Scientist: How does a nanobody cover a helical surface where oily side chains lie among charged ones, without stranding a charge away from water? The target is a DUF4296 domain-containing protein from a Flavobacteriales bacterium.

Its sequence is: MVKNWILIISIFFVGCLTNKSTELVIPRDQFKEILIDIHKMELNHLDSVSILESVLANHNISYDLYKNTILFYSEEPSTMLDILYEVEDSVLD

The starting nanobody is: QVQLQESGGGLVQAGGSLRLSCAASGRTSDLTIMGWFRQAPGKEREFVAAVRWSNDKAYYADSVKGRFTISRDNAKNTVFLQMNSLKPEDTAVYYCAGLEVSLTTRNIRLRIYWGKGTQVTVSS

Predicted starting complex, target first:
């Protein structure tokens, strides 16, 4: 009877830790979507600083989280280059 | 602006070797990664190899590990791809890629640059 409460506590701890850990970098798919949105707005000749601020606000992503995500994927060059190729492929000329 | 120029492609028999070069020119101080992609007819462009500028760490697609070696010459902003034990499946246009990362308080630039490509053809 008492042993079941340990499993419940473990589930709660995993949820809390997972949420905090996932906020250290943007998930790959969302990062790709942000880069696609930036690229599309650049094709419309908008100012680059204004574009970045607008896209990050729309995704509810802080500037520091975006910067840290770039640094994280820069340690994984195959992944970063694949993402950027996928971004370009998603935005056909 | 960064300009990338590939060279060294050509026709070679299976089992043979080629060495590709990619020279970077222009504003190259913010290039952090250089590498190679390839595109075979009717296929998507795929990653082949990359090197990180800061520590010379090399990365390879599984399909080329042990056969291809990426290296660089910092004095000339040039990256090389030594391709050994070539197979017909390696036939593709090989594109040089460069990643620019510039981080400031207000101006983040994350930009990929591509060369025009060089053809590699491996005959059976």

Colleague: The structures and binding outcomes here are all predicted rather than measured. Numbering runs sequentially along each chain, not by an antibody scheme. Each mutant is compared with the working design, the best so far.

Scientist: Take aspartate in place of Arg106 and valine in place of Ile108, in the binder's CDR3 loop. Arg106 grazes target Val49 and Tyr63; Ile108 rests against target Leu52, Tyr63, Tyr66 and Lys67. Does this undermine what the working design does well?

Colleague: No, it keeps pace in the predictions, so the starting design stays. Asp106 only brushes target Tyr63, and Val108 loses just Leu52, suggesting that the lost contacts matter little here.

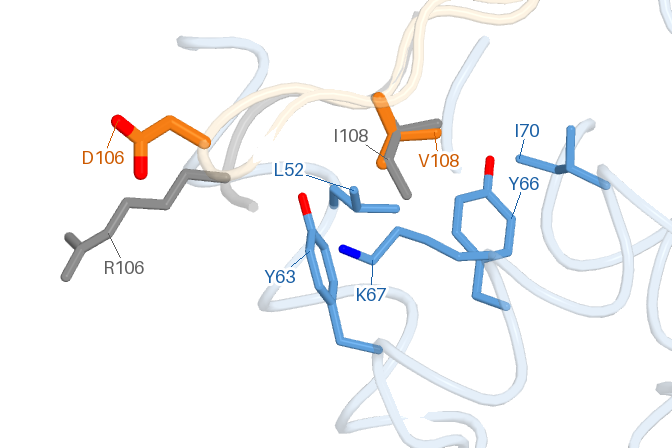
Aspartate in place of Arg106 and valine in place of Ile108, with old side chains gray, new ones orange, and target Leu52, Tyr63, Tyr66, Lys67 and Ile70 blue. Only one of the repeated predictions is pictured each time, with dashes for its possible hydrogen bonds; the description keeps to bonds found in a majority of the models.

Scientist: Consider leucine in place of Ala50 in CDR2 and tyrosine in place of Thr105 in CDR3. Ala50 skims target Pro77 and Leu81; Thr105's backbone hydrogen-bonds to target Tyr63. Any binding penalty?

Colleague: None predicted, and no bonus either, so neither is kept. Leu50 meets target Pro77 and Ser78, while Tyr105 has no lasting contact. A gain may offset a loss.

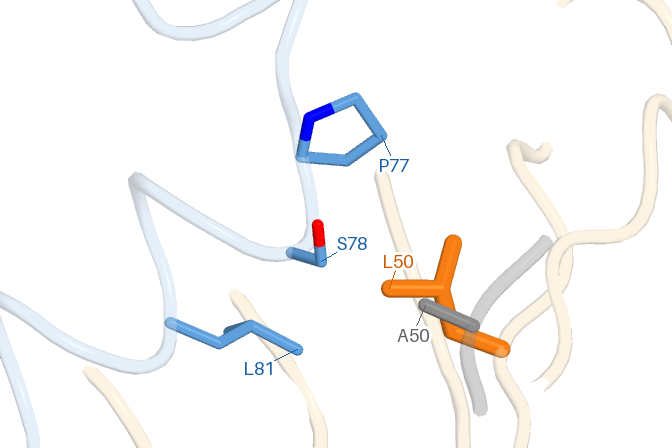
Leucine in place of Ala50, beside target Pro77, Ser78 and Leu81.

Scientist: What about valine in place of Leu99, a CDR3 residue lying against target Met80 and Leu84? Is that mutant a stronger binder?

Colleague: Yes, it is predicted to be far stronger, and becomes the working design. Val99 contacts target Leu81 and Leu84. Binder Ile33, Phe47 and Arg106 gain contact with target Met80, Leu81 and Tyr63 respectively, though binder Ile112 leaves Leu81. The shorter side chain probably lets the surrounding surfaces settle together.

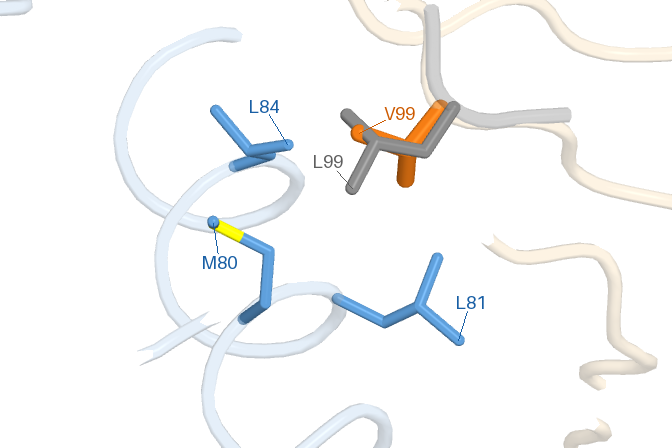
Valine in place of Leu99, with target Met80, Leu81 and Leu84.

Scientist: With valine in place of Ile112, which touches target Leu84 from CDR3, is the mutant better, worse or tied?

Colleague: A predicted tie, so Ile112 stays. Val112 keeps target Leu84 and reaches Glu88, apparently doing much the same job with one carbon fewer.

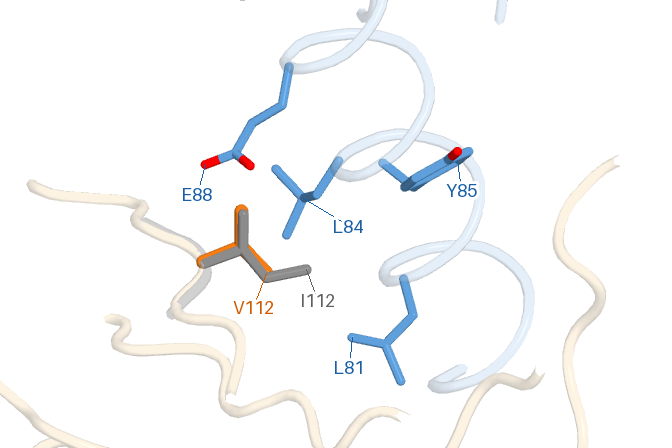
Valine in place of Ile112, with target Leu81, Leu84, Tyr85 and Glu88.

Scientist: How does affinity change with isoleucine in place of Ala50, the CDR2 residue skimming target Pro77 and Leu81?

Colleague: Predicted affinity falls, and alanine stays. Ile50 contacts target Pro77, Ser78 and Leu81, but the binder's framework Phe47 loses Ser78 and Leu81. Since leucine is tolerated in an earlier pair, the trouble may be isoleucine's branching near the backbone rather than size alone.

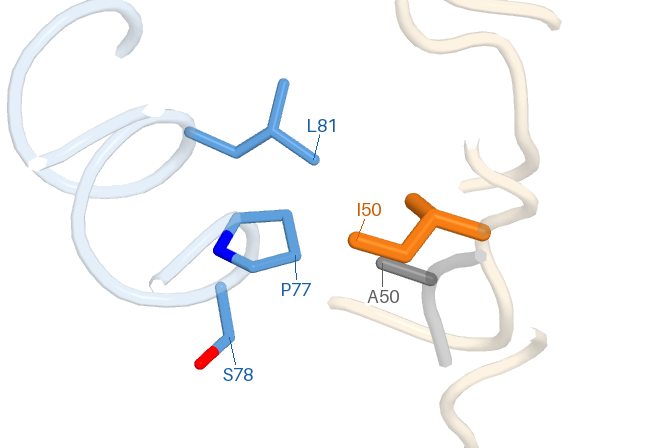
Isoleucine in place of Ala50, with target Pro77, Ser78 and Leu81.

Scientist: In CDR3, take valine in place of Ile108 with proline in place of Leu110. Ile108 touches target Leu52, Tyr63, Tyr66 and Lys67; Leu110 touches target Leu35, Ile70, Met80 and Leu84. Positive, negative or null for affinity?

Colleague: Positive, most likely, by the predictions, and both are carried forward. Val108 lies against target Ser48 and Leu52, and its backbone hydrogen-bonds to Tyr66. Pro110 retains target Ile70 and Leu84, and binder Arg109 gains target Ile38. Proline restricts the backbone and may reshape the loop, but it is never tested alone, so the credit belongs to the pair.

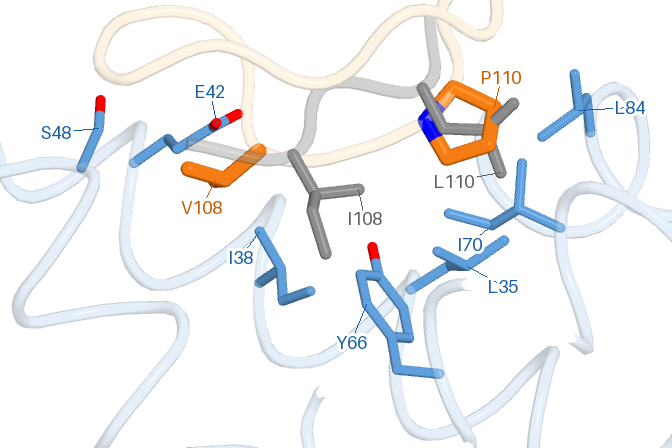
Valine in place of Ile108 and proline in place of Leu110, with target residues including Ile38, Ser48, Tyr66, Ile70 and Leu84.

Scientist: CDR3's Arg109 lies along target Ile38, His39 and Glu42, hydrogen-bonding to His39 and forming a salt bridge with Glu42. Does leucine in place of Arg109 undermine the working design?

Colleague: Yes, it undermines predicted binding, so arginine stays. Leu109 still touches target Ile38 and His39 but cannot make either polar interaction, which likely explains the drop. Binder Leu103 also trades target Tyr63, Tyr66 and Ile70 for Leu71.

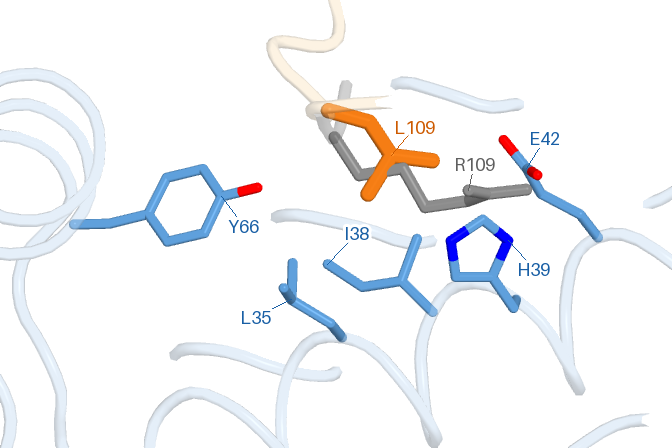
Leucine in place of Arg109, with target residues including Ile38, His39 and Glu42.

Scientist: Any penalty from leucine in place of Thr105, which now only grazes target Ser48 and Val49 from CDR3?

Colleague: No computed penalty, and no bonus; threonine stays. Leu105 grazes the same residues, probably burying too little surface to matter.

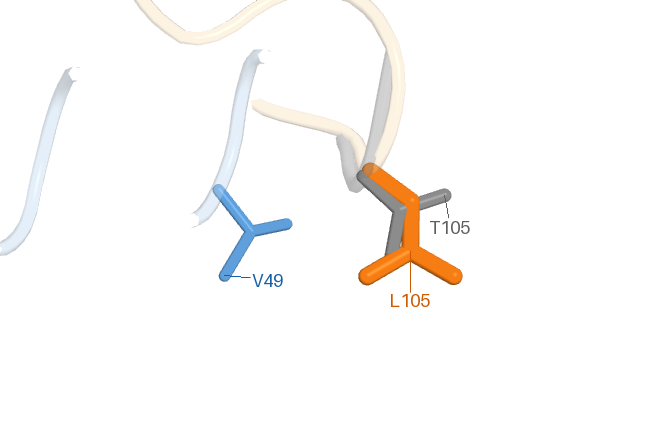
Leucine in place of Thr105, near target Val49.

Scientist: Does glutamine in place of Thr105, at that same glancing contact, make a stronger binder?

Colleague: No, it is modelled as equivalent and is not kept. Gln105 also just brushes target Ser48 and Val49, so this position seems indifferent to polarity.

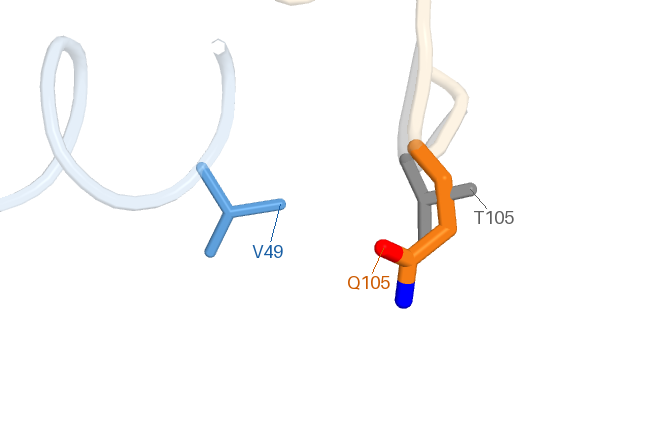
Glutamine in place of Thr105, near target Val49.

Scientist: Take phenylalanine in place of Val101 and valine in place of Leu103, in CDR3. Both old residues touch target Ile70, and Leu103 also touches target Tyr63 and Tyr66. Better, worse or tied?

Colleague: Far worse in the predictions, so both are dropped. Phe101 contacts target Ile70 and Ser74, while Val103 sits against target Lys67 and Leu71. Binder Val108 also loses target Ser48. The bulky ring may displace the loop, or the shorter valine may lack reach; the two effects cannot be separated.

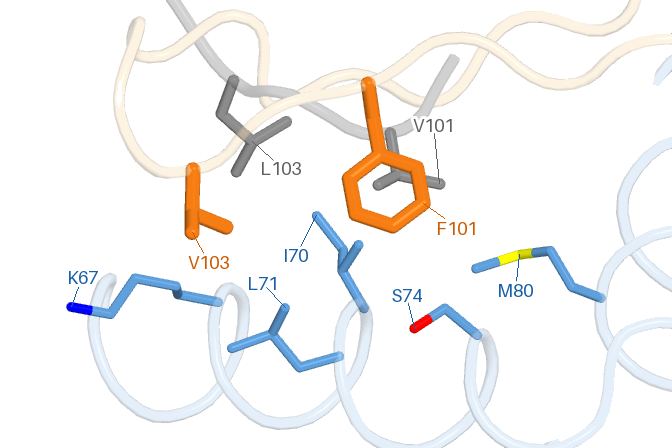
Phenylalanine in place of Val101 and valine in place of Leu103, with the old binder overlaid on the new pose beside target Lys67, Ile70, Leu71, Ser74 and Met80.

Scientist: Now aspartate in place of Arg109 and leucine in place of Ile112, also in CDR3. Arg109 engages target Ile38, His39 and Glu42, and Ile112 touches target Leu84 and Glu88. What happens to affinity?

Colleague: Predicted affinity falls, and the working design stands. Asp109 loses arginine's contacts and puts negative charge near target Glu42, while Leu112 meets target Leu84 and Tyr85. Losing the salt bridge is a plausible cause, consistent with leucine at 109, though the second mutation may contribute.

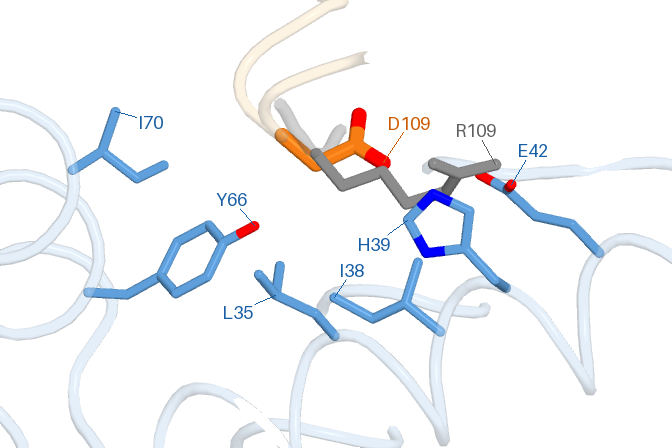
Aspartate in place of Arg109, with target residues including Ile38, His39 and Glu42.

Scientist: How would you rate lysine in place of Tyr59 in CDR2 with isoleucine in place of Val101 in CDR3? Tyr59 rests on target Pro77, and Val101 on target Ile70.

Colleague: Most likely positive for predicted affinity, and both join the working design. Lys59 contacts target Ser78, and Ile101 keeps target Ile70. Binder Ala50 and Lys57 now meet target Pro77, and Lys57 forms a salt bridge with target Glu76, although some hydrophobic contacts elsewhere lapse. Removing the ring may let CDR2 approach more closely, but neither mutation is isolated.

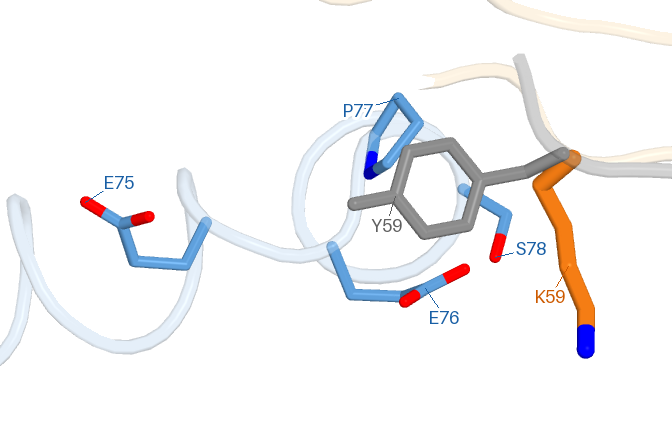
Lysine in place of Tyr59, with target Glu75, Glu76, Pro77 and Ser78.

Scientist: Does serine in place of Thr104, a CDR3 residue just brushing target Tyr63, undermine anything?

Colleague: No, predicted binding keeps pace, and threonine stays. Ser104 has no persistent contact, suggesting that threonine's methyl group contributes little.

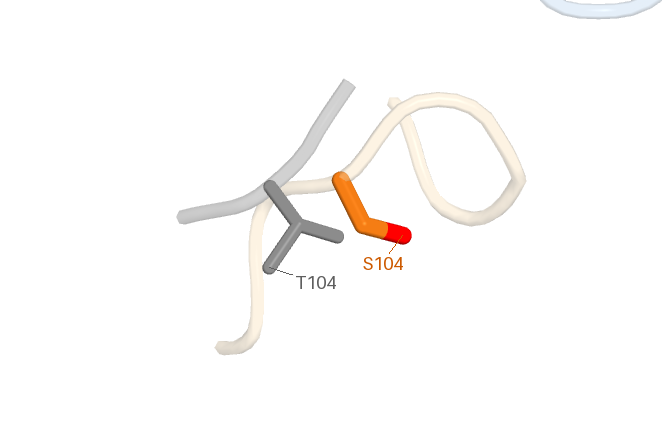
Serine in place of Thr104, with no target residue near enough to draw.

Scientist: Consider glutamate in place of Val108 and arginine in place of Pro110, in CDR3. Val108 touches target Ser48 and Leu52 and bonds through its backbone to Tyr66; Pro110 sits against target Ile70, Met80 and Leu84. Any penalty?

Colleague: Yes, a large predicted penalty, so neither is kept. Glu108 touches target Leu52 and hydrogen-bonds to Tyr66. Arg110 leaves proline's hydrophobic patch for target Leu35 and a salt bridge with Glu42, while binder Arg109 loses its packing against target Ile38, His39 and Glu42. The new polar interactions apparently cannot repay the disrupted packing.

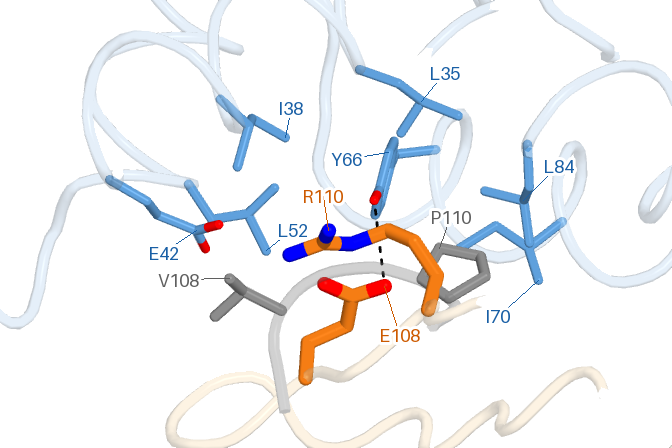
Glutamate in place of Val108 and arginine in place of Pro110, with target residues including Leu35, Glu42, Leu52, Tyr66 and Ile70.

Scientist: Take alanine in place of Ile33 in CDR1 and isoleucine in place of Leu103 in CDR3. Ile33 contacts target Ser74, Pro77 and Leu81, and Leu103 contacts target Ile70. Is this mutant stronger?

Colleague: No, it is predicted to be equivalent, and is not adopted. Ala33 only grazes target Pro77, and Ile103 makes no stable contact. New contacts may compensate: binder Ala50 reaches target Ser78, and binder Arg52 gains target Pro77 and a hydrogen bond to the Glu75 backbone.

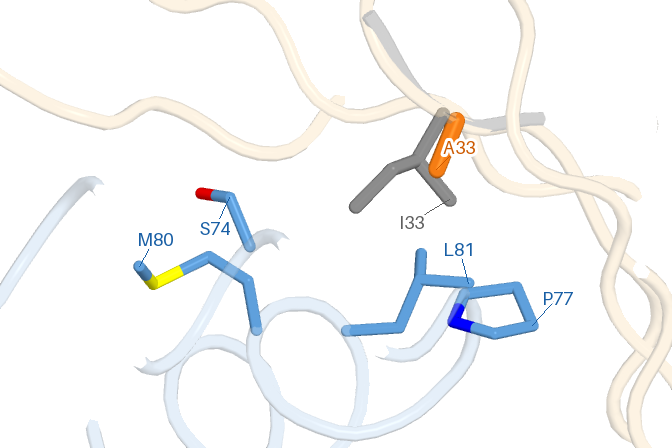
Alanine in place of Ile33, with target Ser74, Pro77, Met80 and Leu81.

Scientist: Better, worse or tied for glycine in place of Asp56, a CDR2 residue with no regular target contact?

Colleague: Tied, as computed, so aspartate stays. Gly56 makes no lasting contact either, so there is probably little to gain or lose.

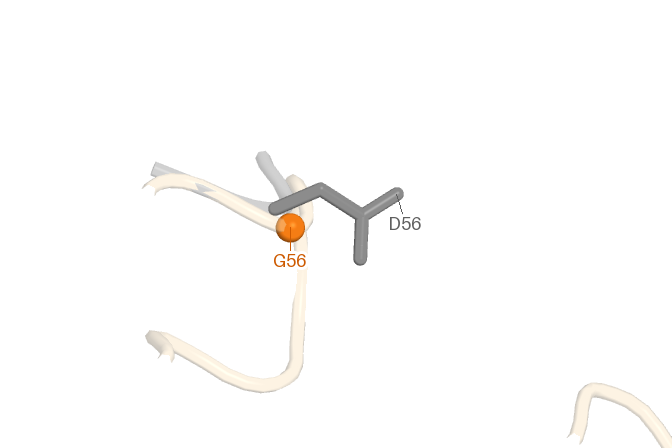
Glycine in place of Asp56, with no target residue close enough to show.

Scientist: And how does affinity respond to tyrosine in place of Ala58, which skims target Pro77 from CDR2?

Colleague: Predicted affinity holds steady, and alanine stays. Binder Arg52 gains target Pro77, but Tyr58 still only skims it, so the ring probably remains largely outside the interface.

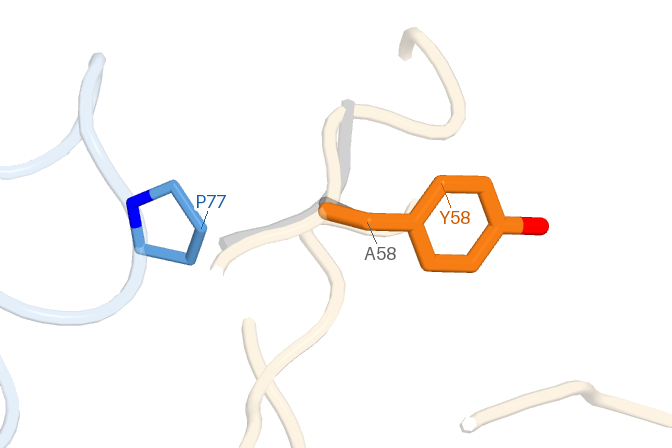
Tyrosine in place of Ala58, near target Pro77.

Scientist: Which design comes out best overall?

Colleague: The one carrying Lys59, Val99, Ile101, Val108 and Pro110. It is predicted to bind far better than the start, with a confidently modelled interface.

Its sequence is: QVQLQESGGGLVQAGGSLRLSCAASGRTSDLTIMGWFRQAPGKEREFVAAVRWSNDKAKYADSVKGRFTISRDNAKNTVFLQMNSLKPEDTAVYYCAGVEISLTTRNVRPRIYWGKGTQVTVSS

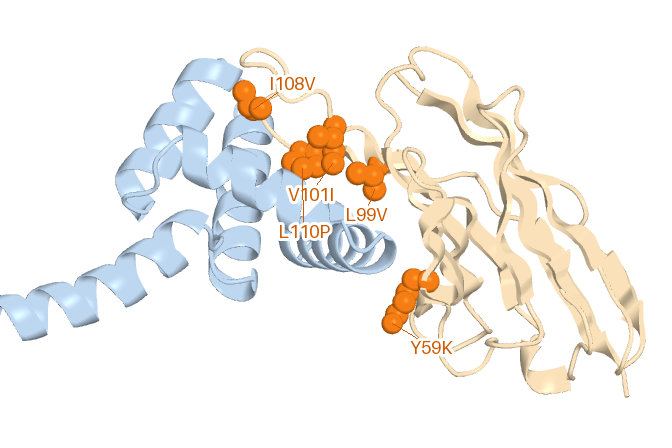
The whole final complex, with the target pale blue, the binder pale orange, and side chains that differ from the start as orange spheres.

Scientist: So what does this target want from a binder?

Colleague: The predictions favor compact hydrophobic side chains in CDR3. Valine at 99, against target Leu81 and Leu84, is the clearest single gain. Val108 and Pro110 are favored together, covering target Leu52, Ile70, Met80 and Leu84, and so is the pair of Ile101 on target Ile70 and Lys59 by target Ser78. The binder's framework aromatics Phe37 and Trp114 cover target Tyr85, though no mutant tests them.

Around that core, the predictions favor positive charge facing acidic residues, above all binder Arg109 at target Glu42. Binder Arg111 also pairs with that glutamate, and binder Lys57 with target Glu76. Binder positions 56, 58, 104 and 105 tolerate the changes tried. The predictions argue against isoleucine at 50, replacing Arg109, charging 108 and 110 together, and combining a bulky ring at 101 with a shorter side chain at 103.